# A nanobody against SAGA-associated factor 29

The starting design is a 112-residue nanobody modelled against SAGA-associated factor 29 from Pancrustacea, possibly a single domain of that protein. All structures and binding effects described here come from computation, and none is an experimental measurement.

Target sequence: MQLHTAAVNDMVACLVRGSEGEDNWILAEVVSYNPATNKYEVDDIDEEQKERHTLSRRRVYPLPLMRANPEVNPEALYPKGSIVMALYPQTTCFYKAVINRLPTLATEEYEVLFEDPTYADGYSPPLMVAQRYVIQIKDVSKKK

Starting nanobody: EVQLVESGGGLVQAGGSLRLSCVASGIILRDRVLAWYRQPPGNERDWVATINLDSAVYADSVKGRFTVSRDNAKNTLYLQMNSLEPEDTATYYCWDILAKIWGQGTLVTVSS

Folding the sequences together gives this model.
Amino acid sequence: MQLHTAAVNDMVACLVRGSEGEDNWILAEVVSYNPATNKYEVDDIDEEQKERHTLSRRRVYPLPLMRANPEVNPEALYPKGSIVMALYPQTTCFYKAVINRLPTLATEEYEVLFEDPTYADGYSPPLMVAQRYVIQIKDVSKKK
Amino acid sequence: EVQLVESGGGLVQAGGSLRLSCVASGIILRDRVLAWYRQPPGNERDWVATINLDSAVYADSVKGRFTVSRDNAKNTLYLQMNSLEPEDTATYYCWDILAKIWGQGTLVTVSS
Repeated sequence: MQLHTAAVNDMVACLVRGSEGEDNWILAEVVSYNPATNKYEVDDIDEEQKERHTLSRRRVYPLPLMRANPEVNPEALYPKGSIVMALYPQTTCFYKAVINRLPTLATEEYEVLFEDPTYADGYSPPLMVAQRYVIQIKDVSKKK
Repeated sequence: EVQLVESGGGLVQAGGSLRLSCVASGIILRDRVLAWYRQPPGNERDWVATINLDSAVYADSVKGRFTVSRDNAKNTLYLQMNSLEPEDTATYYCWDILAKIWGQGTLVTVSS
């Protein structure tokens, strides 16, 4: 079982390079995967400015297909203090955040604190983000 | 021009209730992530509550006593404050997290 393999029509977080060289993690949908080249084609979720990207597998991270049920499988949840990438509310971009409080029911969301230097303590106020839009990406904390 | 205007502050005795309003212009509140902050006299602003769509989160100090809500037809954010304590005395502000815009504030004084 491959940890990073996503199927056609799966929702993913993917790393794209902006025009000024900045890296952005965006919400996208898988169009195809070519195993010979290890590349995905994904479509940006922005329906008004839909753009197709061709990305190496390491730039594409599958989102959870199902909600974890805290009453049954609490181990499937990220513990408090975990550094994650979370979909910023009302945007299509993922940003670095810290888990502040776990859902207690499968229908509840994570409470996260987004890293944001415009706040005095370096974090946004607590924000709620659906479980499927909270992921942990290997090596994110090692990148500057 | 985006503006947030708070109202509903005043003097209330401990144990009382008060409802604050934040009326927005230049934006549609339904689509915004909004927060209430408060600034006690001589202190920094403290986070109180955040609302995104119908989901709300509260500071521990107000959990169970305060309820945030909004009326999309009136483009208004509310803070219902119950079981008020003298420590709740502060100027209360609404804040648009994305636009990074504060209102002018409304003063709440809770007397013992």

Residues are numbered sequentially along each chain, without an antibody numbering scheme.

The nanobody sits mostly on target loops. In CDR3, Trp95 lies against target Tyr119 and hydrogen-bonds to it, Ile97 rests on Pro125, and Leu98 meets Tyr88. Binder Lys100 forms a salt bridge with Asp116, hydrogen-bonds to Thr118 and leans on Tyr119. In CDR2, Asn52 hydrogen-bonds to target Gln90, while Val57 touches Glu111, Pro126 and Met128. From the framework, Trp47 covers target Pro125 and Pro126, and Lys63 sits near the similarly charged Arg101.

Each candidate carries one binder mutation and is compared with the reference, the best design up to that point.

## Pro125, Gln90 and the CDR1 loop

Mutating isoleucine 97 to arginine makes predicted affinity fall sharply. Ile97 rests on target Pro125, whereas the arginine candidate cannot be placed reliably on the target. A long, charged side chain probably fits poorly against the nonpolar proline ring. Isoleucine stays.

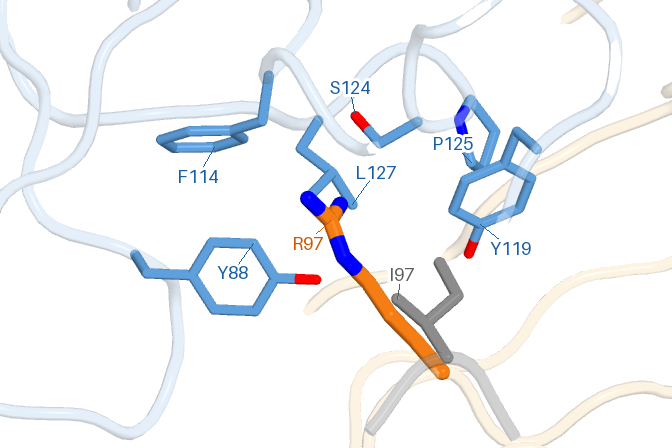
Isoleucine 97 to arginine, overlaid on the reference pose near target Tyr88, Tyr119, Pro125 and Leu127, with the old side chain gray, the new one orange and target residues blue. Here and below, any dashes link polar atoms that lie close in one sampled model; the text counts only contacts that most of the models share.

With asparagine 52 to aspartate, predicted affinity falls, and the mutation is set aside. The hydrogen bond to target Gln90 disappears, and binder Lys100 stops leaning on Tyr119. New contacts, from the binder's Asp31 backbone to Gln90 and from Ile97 to Tyr88 and Leu127, do not compensate. Aspartate has nearly the shape of asparagine, so the likely cause is its charge or its lack of a donor amide.

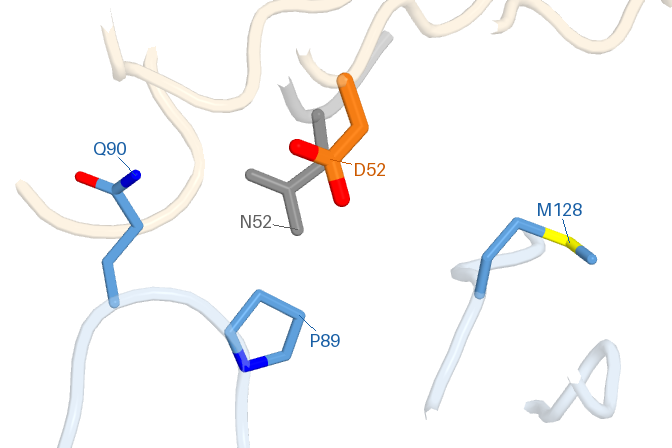
Asparagine 52 to aspartate, with target Pro89, Gln90 and Met128.

Isoleucine 28 to aspartate leaves predicted affinity essentially unchanged. Neither side chain at this CDR1 position makes lasting contact with the target, which may be why the charge is tolerated. Binder Ile97 picks up Tyr88 and Lys100 settles against Thr118, without evident benefit. The starting design remains the reference.

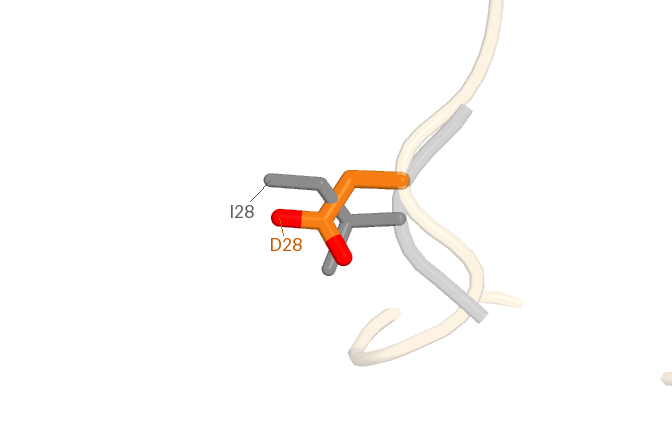
Isoleucine 28 to aspartate, with no target residue near enough to draw.

## The loops bearing Tyr119 and Gln90

Predicted affinity rises with tryptophan 95 to phenylalanine. The new ring still lies against target Tyr119, although it cannot make the hydrogen bond that tryptophan does. This suggests that the aromatic contact matters more than the bond, and that a smaller ring may fit more easily. The Phe95 candidate becomes the reference.

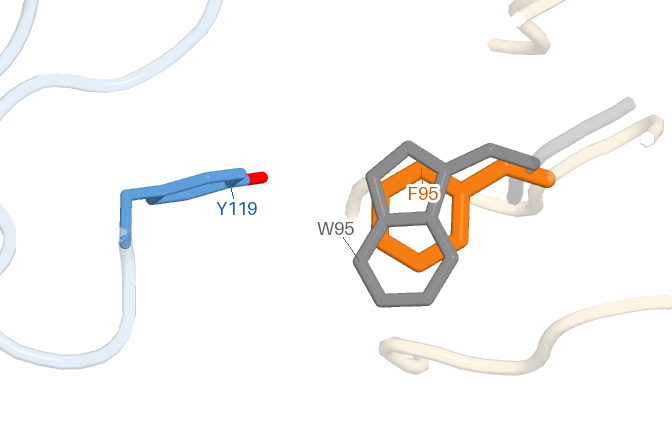
Tryptophan 95 to phenylalanine, beside target Tyr119.

Aspartate 31 to arginine brings a large fall in predicted affinity and is discarded. Asp31 only grazes target Gln90, yet with arginine no dependable binding arrangement emerges. So light a contact does not explain the loss. Added bulk or the reversed charge, in a CDR1 that already holds arginines, may disturb the loop.

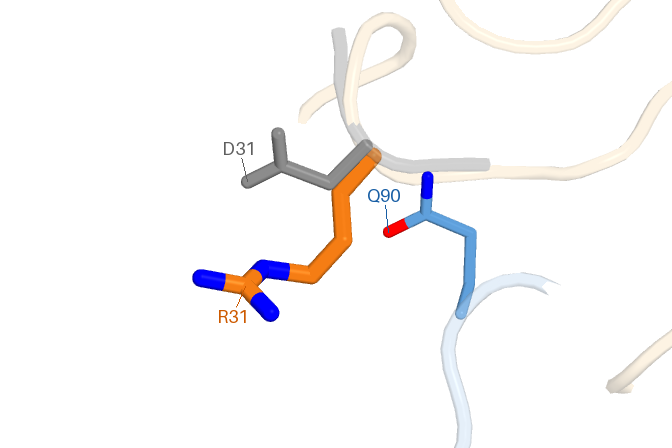
Aspartate 31 to arginine, superimposed on the reference pose near target Gln90.

For leucine 98 to arginine, predicted affinity holds about level. Leucine contacts target Tyr88 and Thr91 in this reference, while arginine merely brushes Gln90. Elsewhere, binder Thr50 gains a hydrogen bond to the backbone of target Pro126, and Val57 rests on the same proline, possibly offsetting the loss. Leucine is retained.

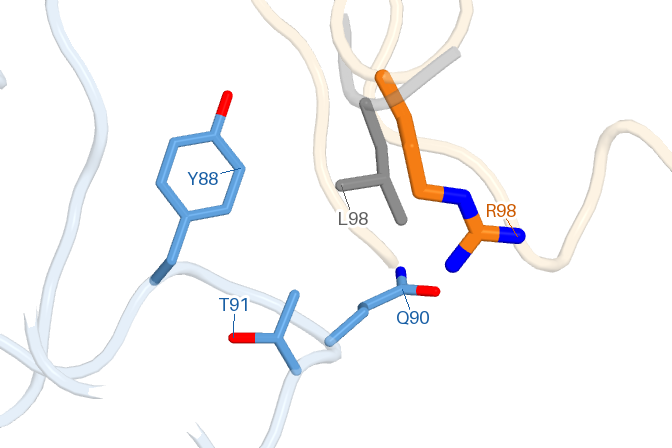
Leucine 98 to arginine, with target Tyr88, Gln90 and Thr91.

When the mutation is lysine 100 to phenylalanine, predicted affinity falls steeply. Lysine pairs its charge with target Asp116, hydrogen-bonds to Thr118 and lies along Tyr119, whereas the candidate has no trustworthy placement. Phenylalanine could in principle stack on the tyrosine, but it offers neither polar interaction, which probably accounts for the loss. Lys100 stays.

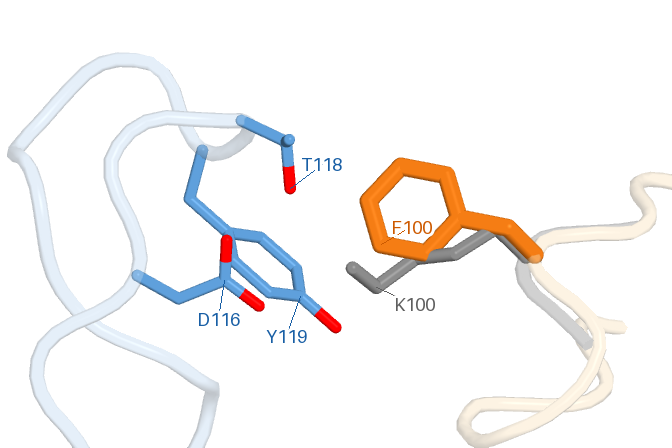
Lysine 100 to phenylalanine, overlaid on the reference pose with target Asp116, Thr118 and Tyr119.

## CDR1 and CDR2

Arginine 32 to glutamine gives a rise in predicted affinity. Neither residue touches the target consistently, and the only new contact is between binder Leu98 and target Gln90. The effect therefore seems indirect, perhaps through the shape or charge of CDR1, and the contacts do not settle it. Gln32 joins Phe95 in the reference.

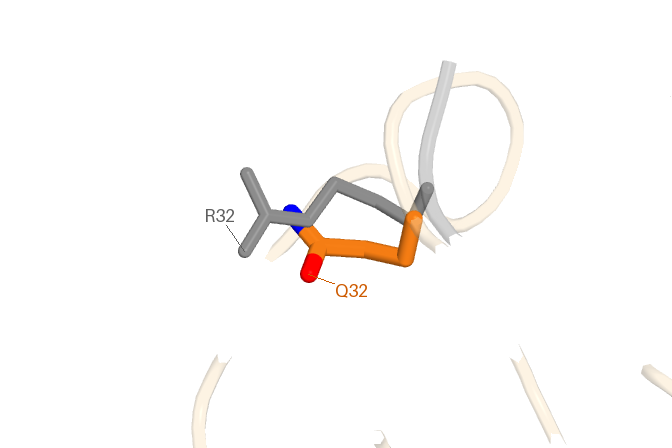
Arginine 32 to glutamine, with no target residue within drawing range.

Threonine 50 to aspartate causes predicted affinity to fall heavily. In the current reference, Thr50 hydrogen-bonds to the backbone of target Pro126, and with aspartate the position of the nanobody becomes uncertain. A proline backbone offers only an acceptor, its carbonyl oxygen. The threonine hydroxyl can donate to it, while a carboxylate cannot and would probably be repelled. Threonine is kept.

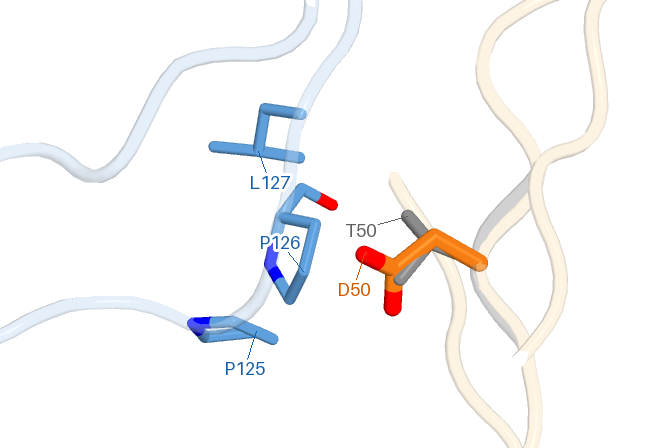
Threonine 50 to aspartate, superimposed on the reference pose with target Pro125, Pro126 and Leu127.

On this reference, asparagine 52 to aspartate produces a large fall in predicted affinity. Asn52 still hydrogen-bonds to target Gln90, and this time its replacement leaves no credible model of the complex. The neutral amide again appears to be the better partner, and it stays.

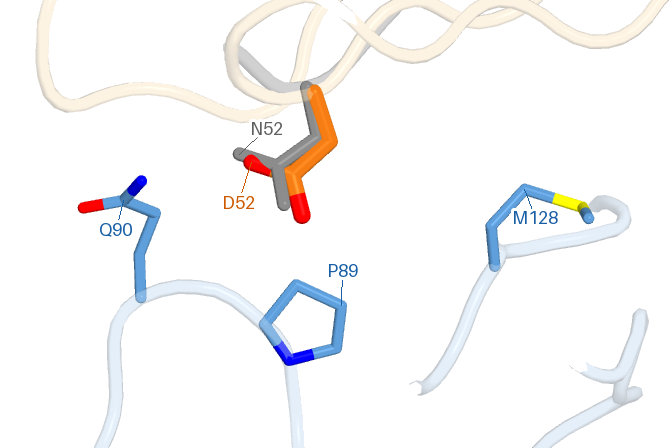
Asparagine 52 to aspartate, overlaid on the reference pose beside target Pro89, Gln90 and Met128.

## CDR3 near Tyr88 and Leu127

With leucine 98 to phenylalanine, predicted affinity falls. Leucine now touches both target Tyr88 and Gln90, but phenylalanine keeps only Tyr88, while binder Asn52 and Leu53 close against Gln90. The rigid ring may adapt less well here than a flexible chain such as leucine or arginine. The reference is unchanged.

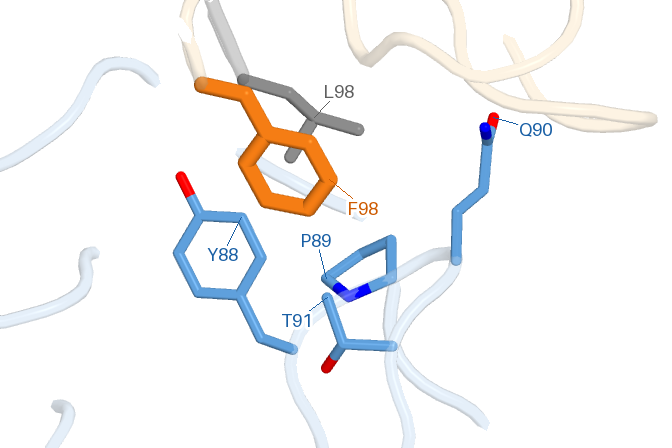
Leucine 98 to phenylalanine, with target Tyr88, Pro89, Gln90 and Thr91.

Leucine 98 to methionine makes little difference to predicted affinity and is not adopted. Methionine keeps the contact with target Gln90 and gives up Tyr88. As with arginine, a flexible chain is tolerated, which suggests that the Tyr88 contact is dispensable.

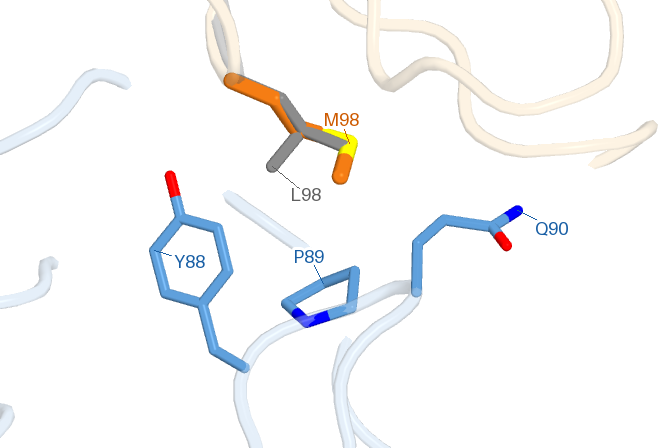
Leucine 98 to methionine, with target Tyr88, Pro89 and Gln90.

Changing isoleucine 97 to leucine makes predicted affinity rise. Leucine remains on target Pro125 and also reaches Leu127, although binder Leu98 loses touch with Gln90. Moving the branch one carbon outward seems to cover this nonpolar patch better, consistent with its poor tolerance of arginine. Leu97 enters the reference alongside Gln32 and Phe95.

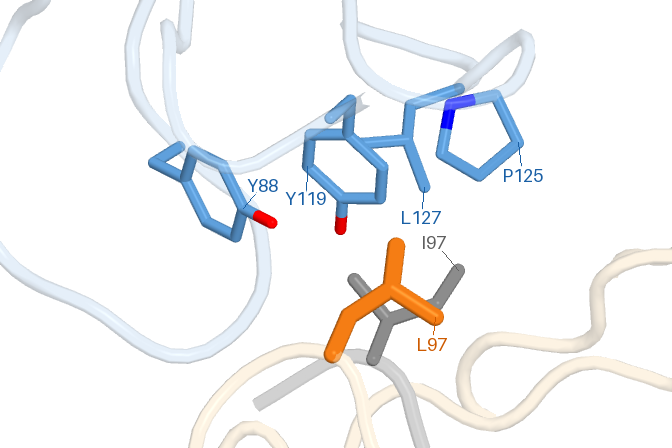
Isoleucine 97 to leucine, with target Tyr88, Tyr119, Pro125 and Leu127.

## CDR2 near Met128 and Gln90

Predicted affinity is about the same after serine 55 to isoleucine. Serine skims target Glu109 and Met128, whereas isoleucine settles against Met128. The added hydrophobic contact may be balanced by the loss of a polar side chain near the glutamate. Serine is retained.

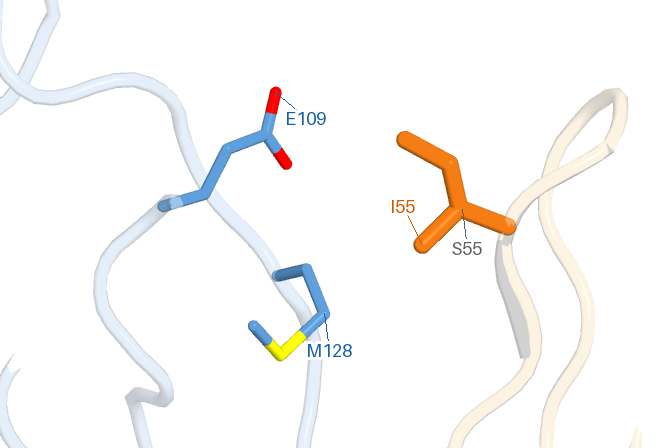
Serine 55 to isoleucine, with target Glu109 and Met128.

In the Leu97 background, asparagine 52 to aspartate makes predicted affinity fall sharply. The reference has the hydrogen bond to target Gln90, while the candidate finds no reliable placement. The same direction of change in different backgrounds supports a preference for the neutral amide, and Asn52 stays.

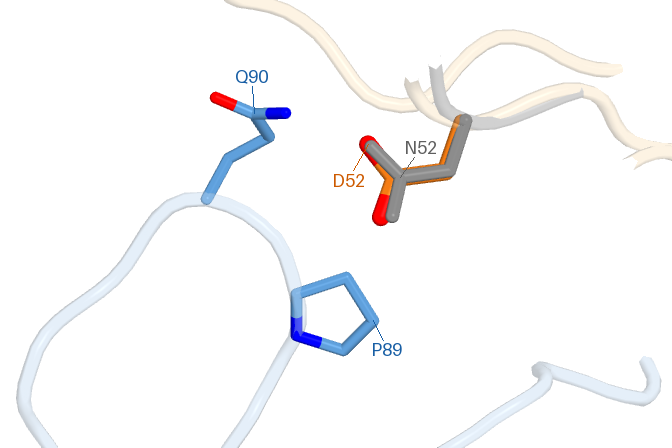
Asparagine 52 to aspartate, superimposed on the reference pose near target Pro89 and Gln90.

## The resulting interface

The best design combines arginine 32 to glutamine, tryptophan 95 to phenylalanine and isoleucine 97 to leucine. Its predicted affinity is far above that of the starting design, although the modelled interface is only moderately certain.

Final nanobody: EVQLVESGGGLVQAGGSLRLSCVASGIILRDQVLAWYRQPPGNERDWVATINLDSAVYADSVKGRFTVSRDNAKNTLYLQMNSLEPEDTATYYCFDLLAKIWGQGTLVTVSS

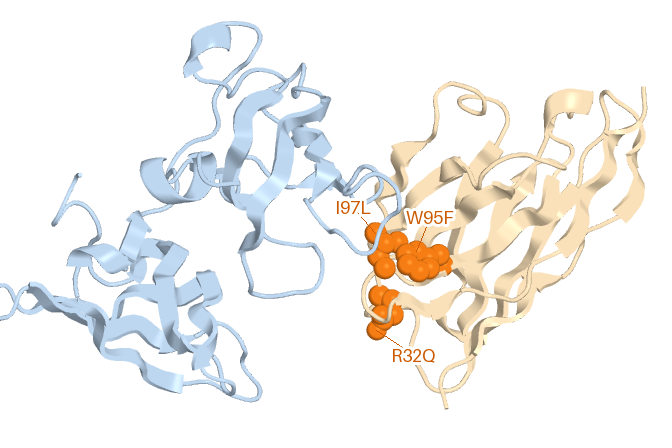
The whole final complex, with the target pale blue, the binder pale orange and the side chains that differ from the start as orange spheres.

In this model, binder Tyr37 joins Trp47 on target Pro125, and Val33 rests on Pro89 and Gln90. Binder Asp60 forms a salt bridge with target Arg101, while Lys63 remains close to that positive charge. None of these binder positions is tested by mutation.

## What the target wants

The predictions favor nonpolar cover for the target's Pro125 to Leu127 stretch, with leucine at binder position 97, and a compact aromatic ring at 95 against Tyr119. Around these, they favor well-matched polar groups: lysine at 100 for Asp116 and Thr118, asparagine at 52 for Gln90, and threonine at 50, which can donate to the Pro126 backbone. Glutamine is preferred to arginine at 32, apparently indirectly.

Binder positions 28 and 55 tolerate the substitutions tried, and 98 accepts flexible chains. The predictions argue against aspartate at 50 or 52, arginine at 31 or 97, and phenylalanine at 98 or 100.